The target is a PIN domain-containing protein.

Target sequence: METSYKVVLDTNFIMIPFQFGVDIKAELDRILGFRYELCIPESVLKELEGISKEKSKSGRAARASLEMKKDLTVIPGNGNADDALLALASKDTIICTNDKVLKEKIKRKGAPLIYLRQKKYLALD

Starting nanobody (VHH), numbered sequentially along the chain rather than by an antibody scheme: EVQLQASGGGLVQAGGSLRLSCAASRSPSDILRDGWYRQAPGKQRELVASILSSGLRFYPDSVKGRFAISRDNAENTVYLQMNSLKPEDTAVYYCNTLLQDNRTFWGQGTQVTVSS

Structure prediction before any mutation:
Amino acid sequence: METSYKVVLDTNFIMIPFQFGVDIKAELDRILGFRYELCIPESVLKELEGISKEKSKSGRAARASLEMKKDLTVIPGNGNADDALLALASKDTIICTNDKVLKEKIKRKGAPLIYLRQKKYLALD
Amino acid sequence: EVQLQASGGGLVQAGGSLRLSCAASRSPSDILRDGWYRQAPGKQRELVASILSSGLRFYPDSVKGRFAISRDNAENTVYLQMNSLKPEDTAVYYCNTLLQDNRTFWGQGTQVTVSS
Repeated sequence: METSYKVVLDTNFIMIPFQFGVDIKAELDRILGFRYELCIPESVLKELEGISKEKSKSGRAARASLEMKKDLTVIPGNGNADDALLALASKDTIICTNDKVLKEKIKRKGAPLIYLRQKKYLALD
Repeated sequence: EVQLQASGGGLVQAGGSLRLSCAASRSPSDILRDGWYRQAPGKQRELVASILSSGLRFYPDSVKGRFAISRDNAENTVYLQMNSLKPEDTAVYYCNTLLQDNRTFWGQGTQVTVSS
């Protein structure tokens, strides 16, 4: 039975490759150096789908990001995206977010997080 | 610029224990990850333990529960405690440090041989 770490993306994080040209999969592979399951909560997926309907840069990024859905594990659940992400944060689950408020809540929980630094690379906190 | 020196290998009977050490020549700033890898003859190098700057530790199932990685920041040393050793753990063991800016450093190998 193989222990698997989960890496869970927030809505804005999955759009990073299309907004900033940073390959988040390659960066996660570099940072972690071990096997992990790339995940998105159902509420984050719903948020992304909503944004994808907008006639904006964010809407275009969201539509492009939805093409990645087949490579992600969707975690079932209810509630808003931030609550879902915070609930998932644990020693074995790494949350990817740039949201300042969510980052602080995850830090107070003592859980690891990954964020985009300088719009160029991912960093671990 | 950082030199890593791995030590503590040797010959041990199956079921025995060894502690590997990886000493850094100076304190590397901005560490992202330290790791231990092993390579047996004719096989590819594989990760056996890592510790991230956050304190998150990873072990593949082949060694989980038997190996433990730790870091002593005051001594600039990373350890691998190996317990309940098996003949299939026989390999050359290497330590590695990855910095946040993507610079990486490897130690020399230390041989671990587990007799049946």

All structures and binding outcomes described here are computed predictions, with no experimental measurements behind them.

## Design 1: R33H

R33H is a large predicted loss for binding. In the starting nanobody, R33 of CDR1 hydrogen-bonds to the backbone of target R30 and I31 and rests against target L32, all helical residues. With histidine, no reliable binding pose emerges. The shorter side chain probably cannot reach the backbone carbonyls that arginine engages. The starting sequence remains the parent.

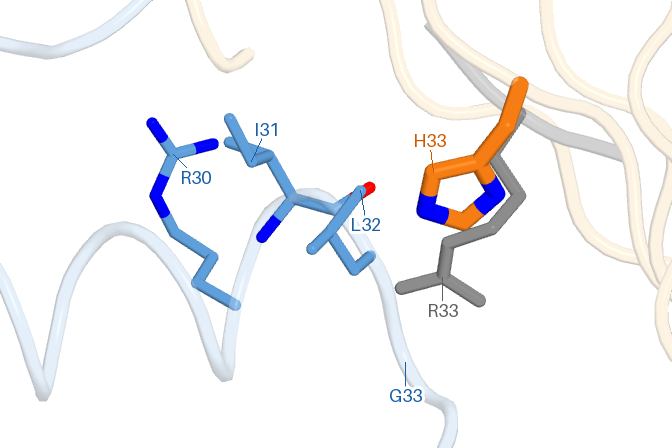
Binder mutation R33H beside target R30, I31, L32 and G33, with the old side chain in gray, the new one in orange and target residues in blue. The close-ups each come from a single predicted structure, whose polar contacts are dashed; only those that persist from model to model count as bonds in the text.

## Design 2: S53R/F58Y

For the S53R/F58Y variant, predicted binding strength grows substantially. In CDR2, S53 only grazes target L124, whereas R53 packs against it, plausibly through the nonpolar stem of its side chain. Y58 keeps the contact that F58 makes with target F34 but loses that with target Y5. The fuller cover of L124 may explain the gain, although neither mutation is tested alone. This design becomes the parent.

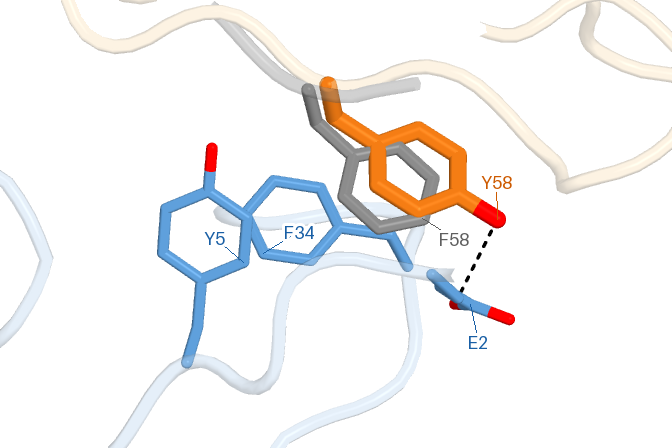
Binder mutation F58Y with target E2, Y5 and F34.

## Design 3: L52H/Y59T

With L52H/Y59T in place, the binder is predicted to underperform the parent. Like the leucine it replaces, H52 in CDR2 lies against target F34 and L124, and it adds hydrogen bonds to the backbone of target I31 and L32. Binder position 59 goes from no stable contact to a marginal one with target T3. Burying a polar ring among hydrophobic residues may cost more than the new bonds return, but Y59T could also contribute. Neither mutation is kept.

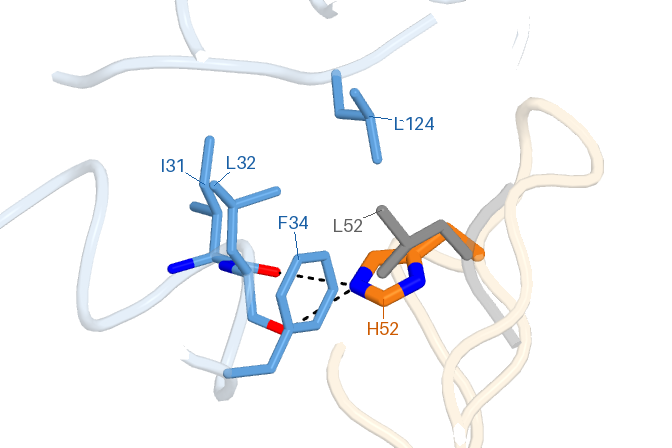
Binder mutation L52H among target I31, L32, F34 and L124.

## Design 4: Q100R

In the predictions, Q100R appears to compromise binding severely. Q100 in CDR3 contacts target A123 and hydrogen-bonds to the backbone of target L124. Arginine gives up these interactions and brings a positive charge close to target R117. The salt bridge from binder D30 to R117 also disappears, as does the packing of binder R53 against L124. Charge repulsion and the lost polar contacts are likely causes, and the parent is retained.

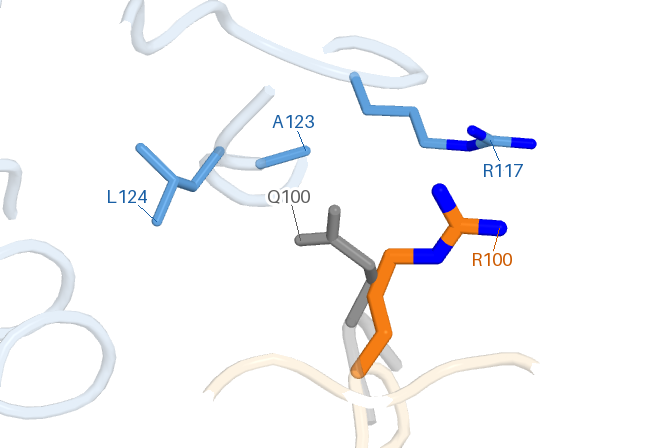
Binder mutation Q100R with target R117, A123 and L124.

## Design 5: N102Y

The N102Y variant is dropped, with weaker predicted binding. N102 in CDR3 only brushes target R30. Tyrosine reaches much more of the target, lying against E27, R30 and I31 and hydrogen-bonding to E27 and the L122 backbone. These added contacts do not explain the decline, though accommodating a large ring beside charged residues may carry a cost in strain or displaced water.

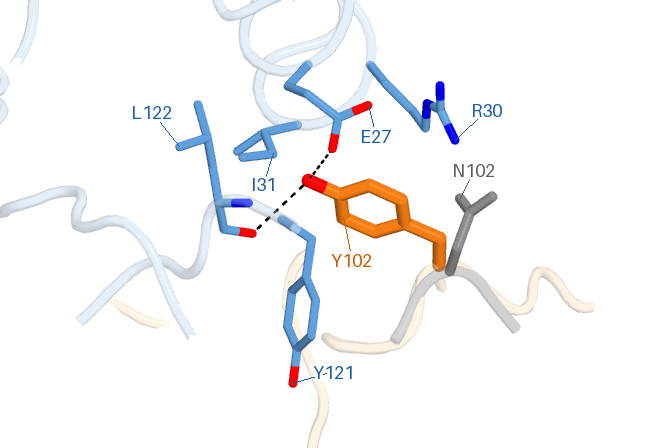
Binder mutation N102Y with target E27, R30, I31, Y121 and L122.

## Design 6: L32A/Q100R

The L32A/Q100R variant is predicted to bind the target far worse. Shortening binder L32 in CDR1 accompanies a switch in its contact from target I31 to L124. R100 trades the glutamine's contacts with target A123 and L124 for a salt bridge to target D125. Binder L47, L56 and N102 gain contacts with target F34, D92 and Y121, respectively, but binder D30 and R53 again lose their partners. The resemblance to Q100R alone suggests that arginine is the main liability. The parent is unchanged.

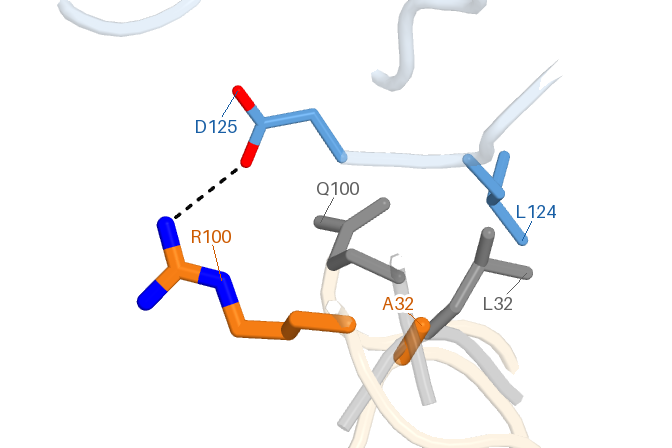
Binder mutations L32A/Q100R near target L124 and D125, with the old binder superimposed on the new pose.

## Design 7: S54Y

S54Y is a loss for computed binding. S54 in CDR2 sits against target P112. Tyrosine keeps that contact, reaches target L124 and hydrogen-bonds to the backbone of target K91. Nearby, however, binder L56 leaves target I94, and the backbone of binder R57 loses its hydrogen bond to target Y5. The bulky ring seems to win its contacts by displacing its neighbors, and it is not carried forward.

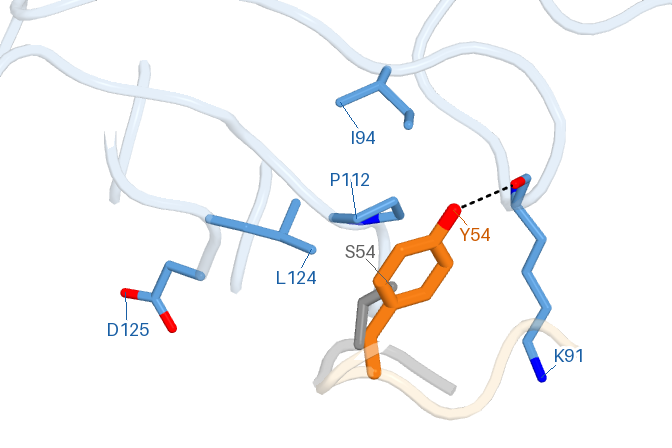
Binder mutation S54Y with target K91, I94, P112, L124 and D125.

## Design 8: R57L/Q100R

For the R57L/Q100R variant, modelled binding strength shrinks. L57 in CDR2 preserves the hydrogen bond to target Y5, as is reasonable for a bond made by the binder's backbone. R100 leaves target A123 and L124, packs and hydrogen-bonds with target Y121, and bonds through its backbone to target R30. It also sits near the like charge of target R117, which loses its salt bridge to binder D30. Contacts in CDR2 rearrange, without clearly explaining why the decline is milder than for Q100R alone. Both mutations are discarded.

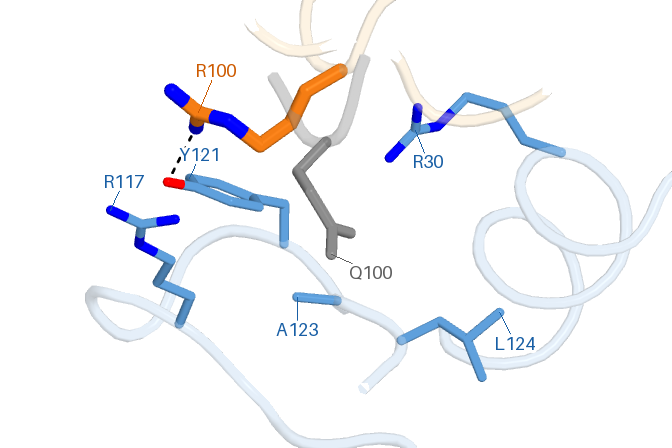
Binder mutation Q100R with target R30, R117, Y121, A123 and L124.

## Design 9: L32M/L56F

With L32M/L56F in place, the binder is expected to bind less well than the parent. M32 in CDR1 keeps target I31 and adds L124. F56 in CDR2 retains the leucine's contacts with target Y5, F34 and I94 and extends to K91, D92 and P112. As with S54Y, the backbone bond from binder R57 to target Y5 is lost. This suggests that the stretch tolerates added aromatic bulk poorly, although the effect of L32M cannot be separated. The parent stands.

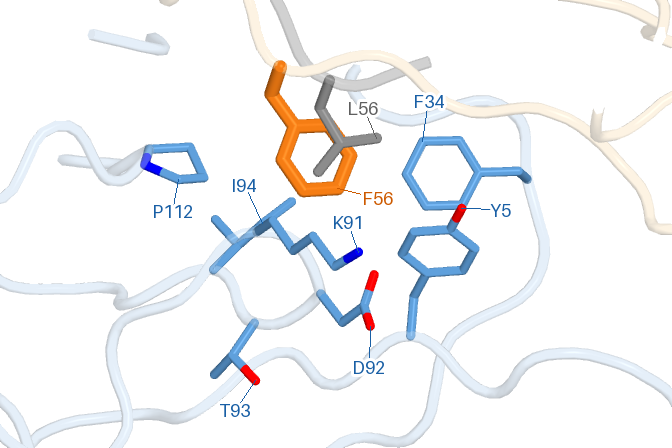
Binder mutation L56F with target Y5, F34, K91, D92, T93, I94 and P112.

## Design 10: L32A/N102S

By prediction, L32A/N102S appears to boost binding. A32 in CDR1 still contacts target I31 despite its smaller size. In CDR3, S102 packs against and hydrogen-bonds to target R30, which asparagine scarcely engages. Binder Q100 gains a backbone bond to R30 and contact with target R117, and binder L56 reaches target P112, while binder R53 releases target L124. Smaller side chains may let the loops settle closer to the target helix, but the credit belongs to the pair. This design becomes the parent.

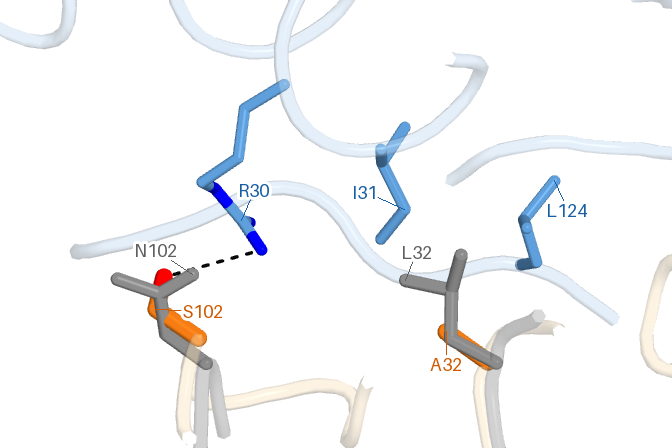
Binder mutations L32A/N102S with target R30, I31 and L124.

## Design 11: R33F/Q100L

The R33F/Q100L variant is rejected, with far weaker predicted binding. In the parent, R33 of CDR1 bonds to the backbone of target R30 and I31, and Q100 of CDR3 to that of target L124. Phenylalanine and leucine side chains cannot donate such hydrogen bonds, which probably explains why the variant cannot be placed reliably on the target. The share due to each mutation is unresolved.

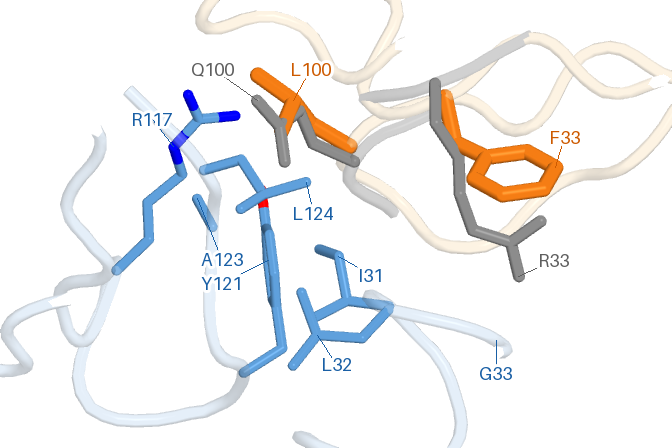
Binder mutations R33F/Q100L superimposed on the parent's pose, with target I31, L32, G33, R117, Y121, A123 and L124.

## Design 12: Q100R

Made on the parent that now carries A32 and S102, the Q100R variant is predicted to bind the target much worse. The pose shifts, and R100 forms a salt bridge with target D125 in place of the glutamine's contacts with target R30, R117, A123 and L124. Binder D30 loses its bridge to R117, and binder R33 its bond to the R30 backbone. The new ion pair and some fresh packing elsewhere apparently cannot replace this network. Q100 is retained.

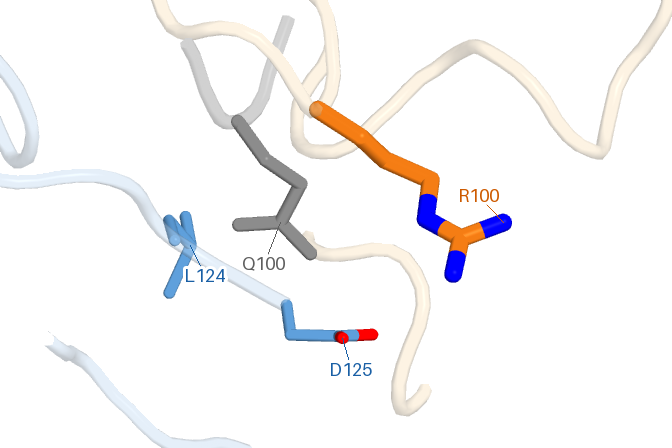
Binder mutation Q100R near target L124 and D125, with the old binder superimposed on the new pose.

## Design 13: R33K

R33K is a large loss for predicted binding. Lysine preserves the positive charge in CDR1, touches target I31 and bonds to the backbone of target L32, but loses the arginine's bonds to the R30 and I31 backbone. Binder A32 also leaves I31, and the backbone of binder Q100 no longer bonds to R30. Together with R33H, this suggests that the site needs the reach and branched hydrogen-bonding group of arginine, beyond charge alone. The parent keeps R33.

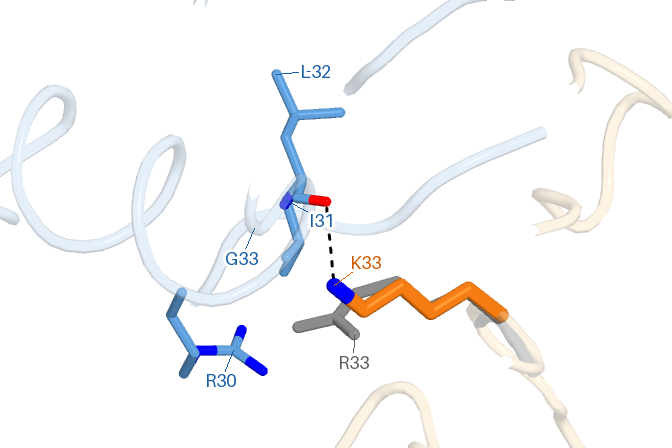
Binder mutation R33K beside target R30, I31, L32 and G33.

## Design 14: S54P

For the S54P variant, computed binding strength grows. Proline in CDR2 keeps the serine's contact with target P112 and adds target D125. Binder R53 regains target L124, and binder D101 now lies against target Y121. Unlike tyrosine at this position, proline leaves the neighboring contacts of binder L56 and R57 with target I94 and Y5 intact. Its compact ring may fit the available space while stiffening the loop. This design becomes the parent.

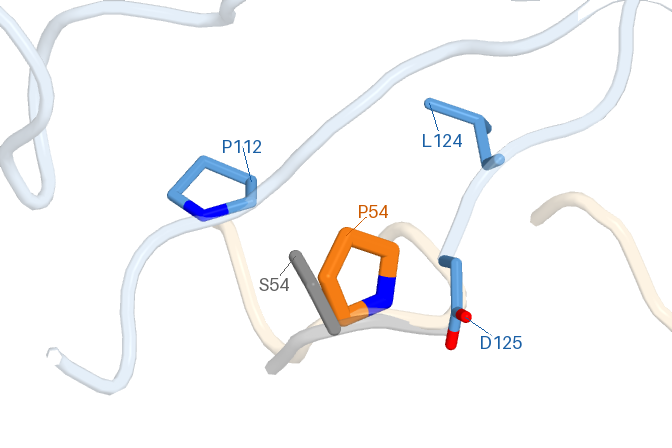
Binder mutation S54P with target P112, L124 and D125.

## Design 15: L52F/S102Q

With L52F/S102Q in place, predicted binding falls far below that of the parent. F52 in CDR2 keeps target F34 and L124 and reaches target L32, which binder R33 no longer touches. Binder L56 loses target I94, and binder R53 exchanges L124 for a salt bridge with target D125. In CDR3, Q102 hydrogen-bonds to target E27 instead of R30, while lying against R30 and Y121. Either enlarged side chain could be disturbing a close fit, and neither is kept.

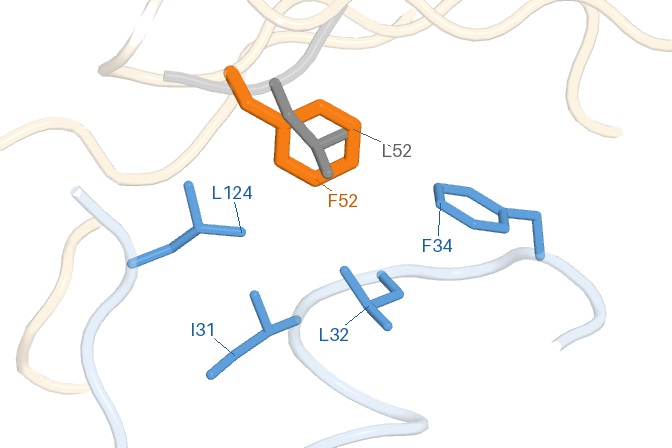
Binder mutation L52F among target I31, L32, F34 and L124.

## Design 16: P28L/T104Y

In the calculations, P28L/T104Y appears to compromise binding. Neither position 28 in CDR1 nor position 104 in CDR3 makes a lasting target contact, before or after mutation. The only other change is added packing between binder L52 and target L32, so the contacts do not explain the result. An indirect effect on loop shape is possible. The parent is retained.

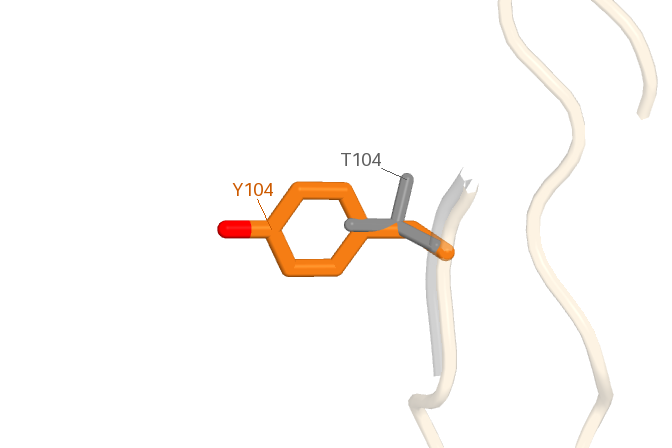
Binder mutation T104Y, with no target residue near enough to be drawn.

## Final design

The best design is design 14, which carries L32A/S53R/S54P/F58Y/N102S. It is predicted to bind far better than the starting nanobody, and its interface is modelled with confidence.

Final sequence: EVQLQASGGGLVQAGGSLRLSCAASRSPSDIARDGWYRQAPGKQRELVASILRPGLRYYPDSVKGRFAISRDNAENTVYLQMNSLKPEDTAVYYCNTLLQDSRTFWGQGTQVTVSS

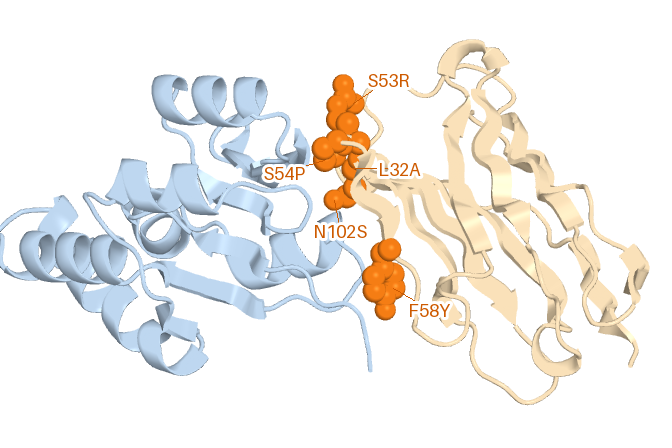
The whole final complex, with the target in pale blue, the binder in pale orange and side chains that differ from the start as orange spheres.

## What the predictions favor

The predictions favor polar anchors that bond to the target's backbone: arginine at binder position 33 for target R30 and I31, and glutamine at position 100 for target L124. Histidine and even lysine fare poorly at 33. Arginine at 100 is disfavored in every background tried and always coincides with loss of the salt bridge between binder D30 and target R117.

CDR2 covers a largely hydrophobic target surface formed by Y5, F34, I94, P112 and L124. Here the favored binder has leucines at 52 and 56, a compact proline at 54, the jointly introduced R53 and Y58, and a backbone at 57 placed to bond with target Y5. Against the target helix, the small pair A32 and S102 is preferred.

The changes to avoid are tyrosine at binder position 54 or 102 and, on the weaker evidence of paired mutations, rings at 52 or 56 and glutamine at 102. All of these make new contacts, yet the designs carrying them are predicted to bind less well. Added contact is favored on this target mainly when it leaves the existing backbone hydrogen bonds and the binder's D30 salt bridge in place.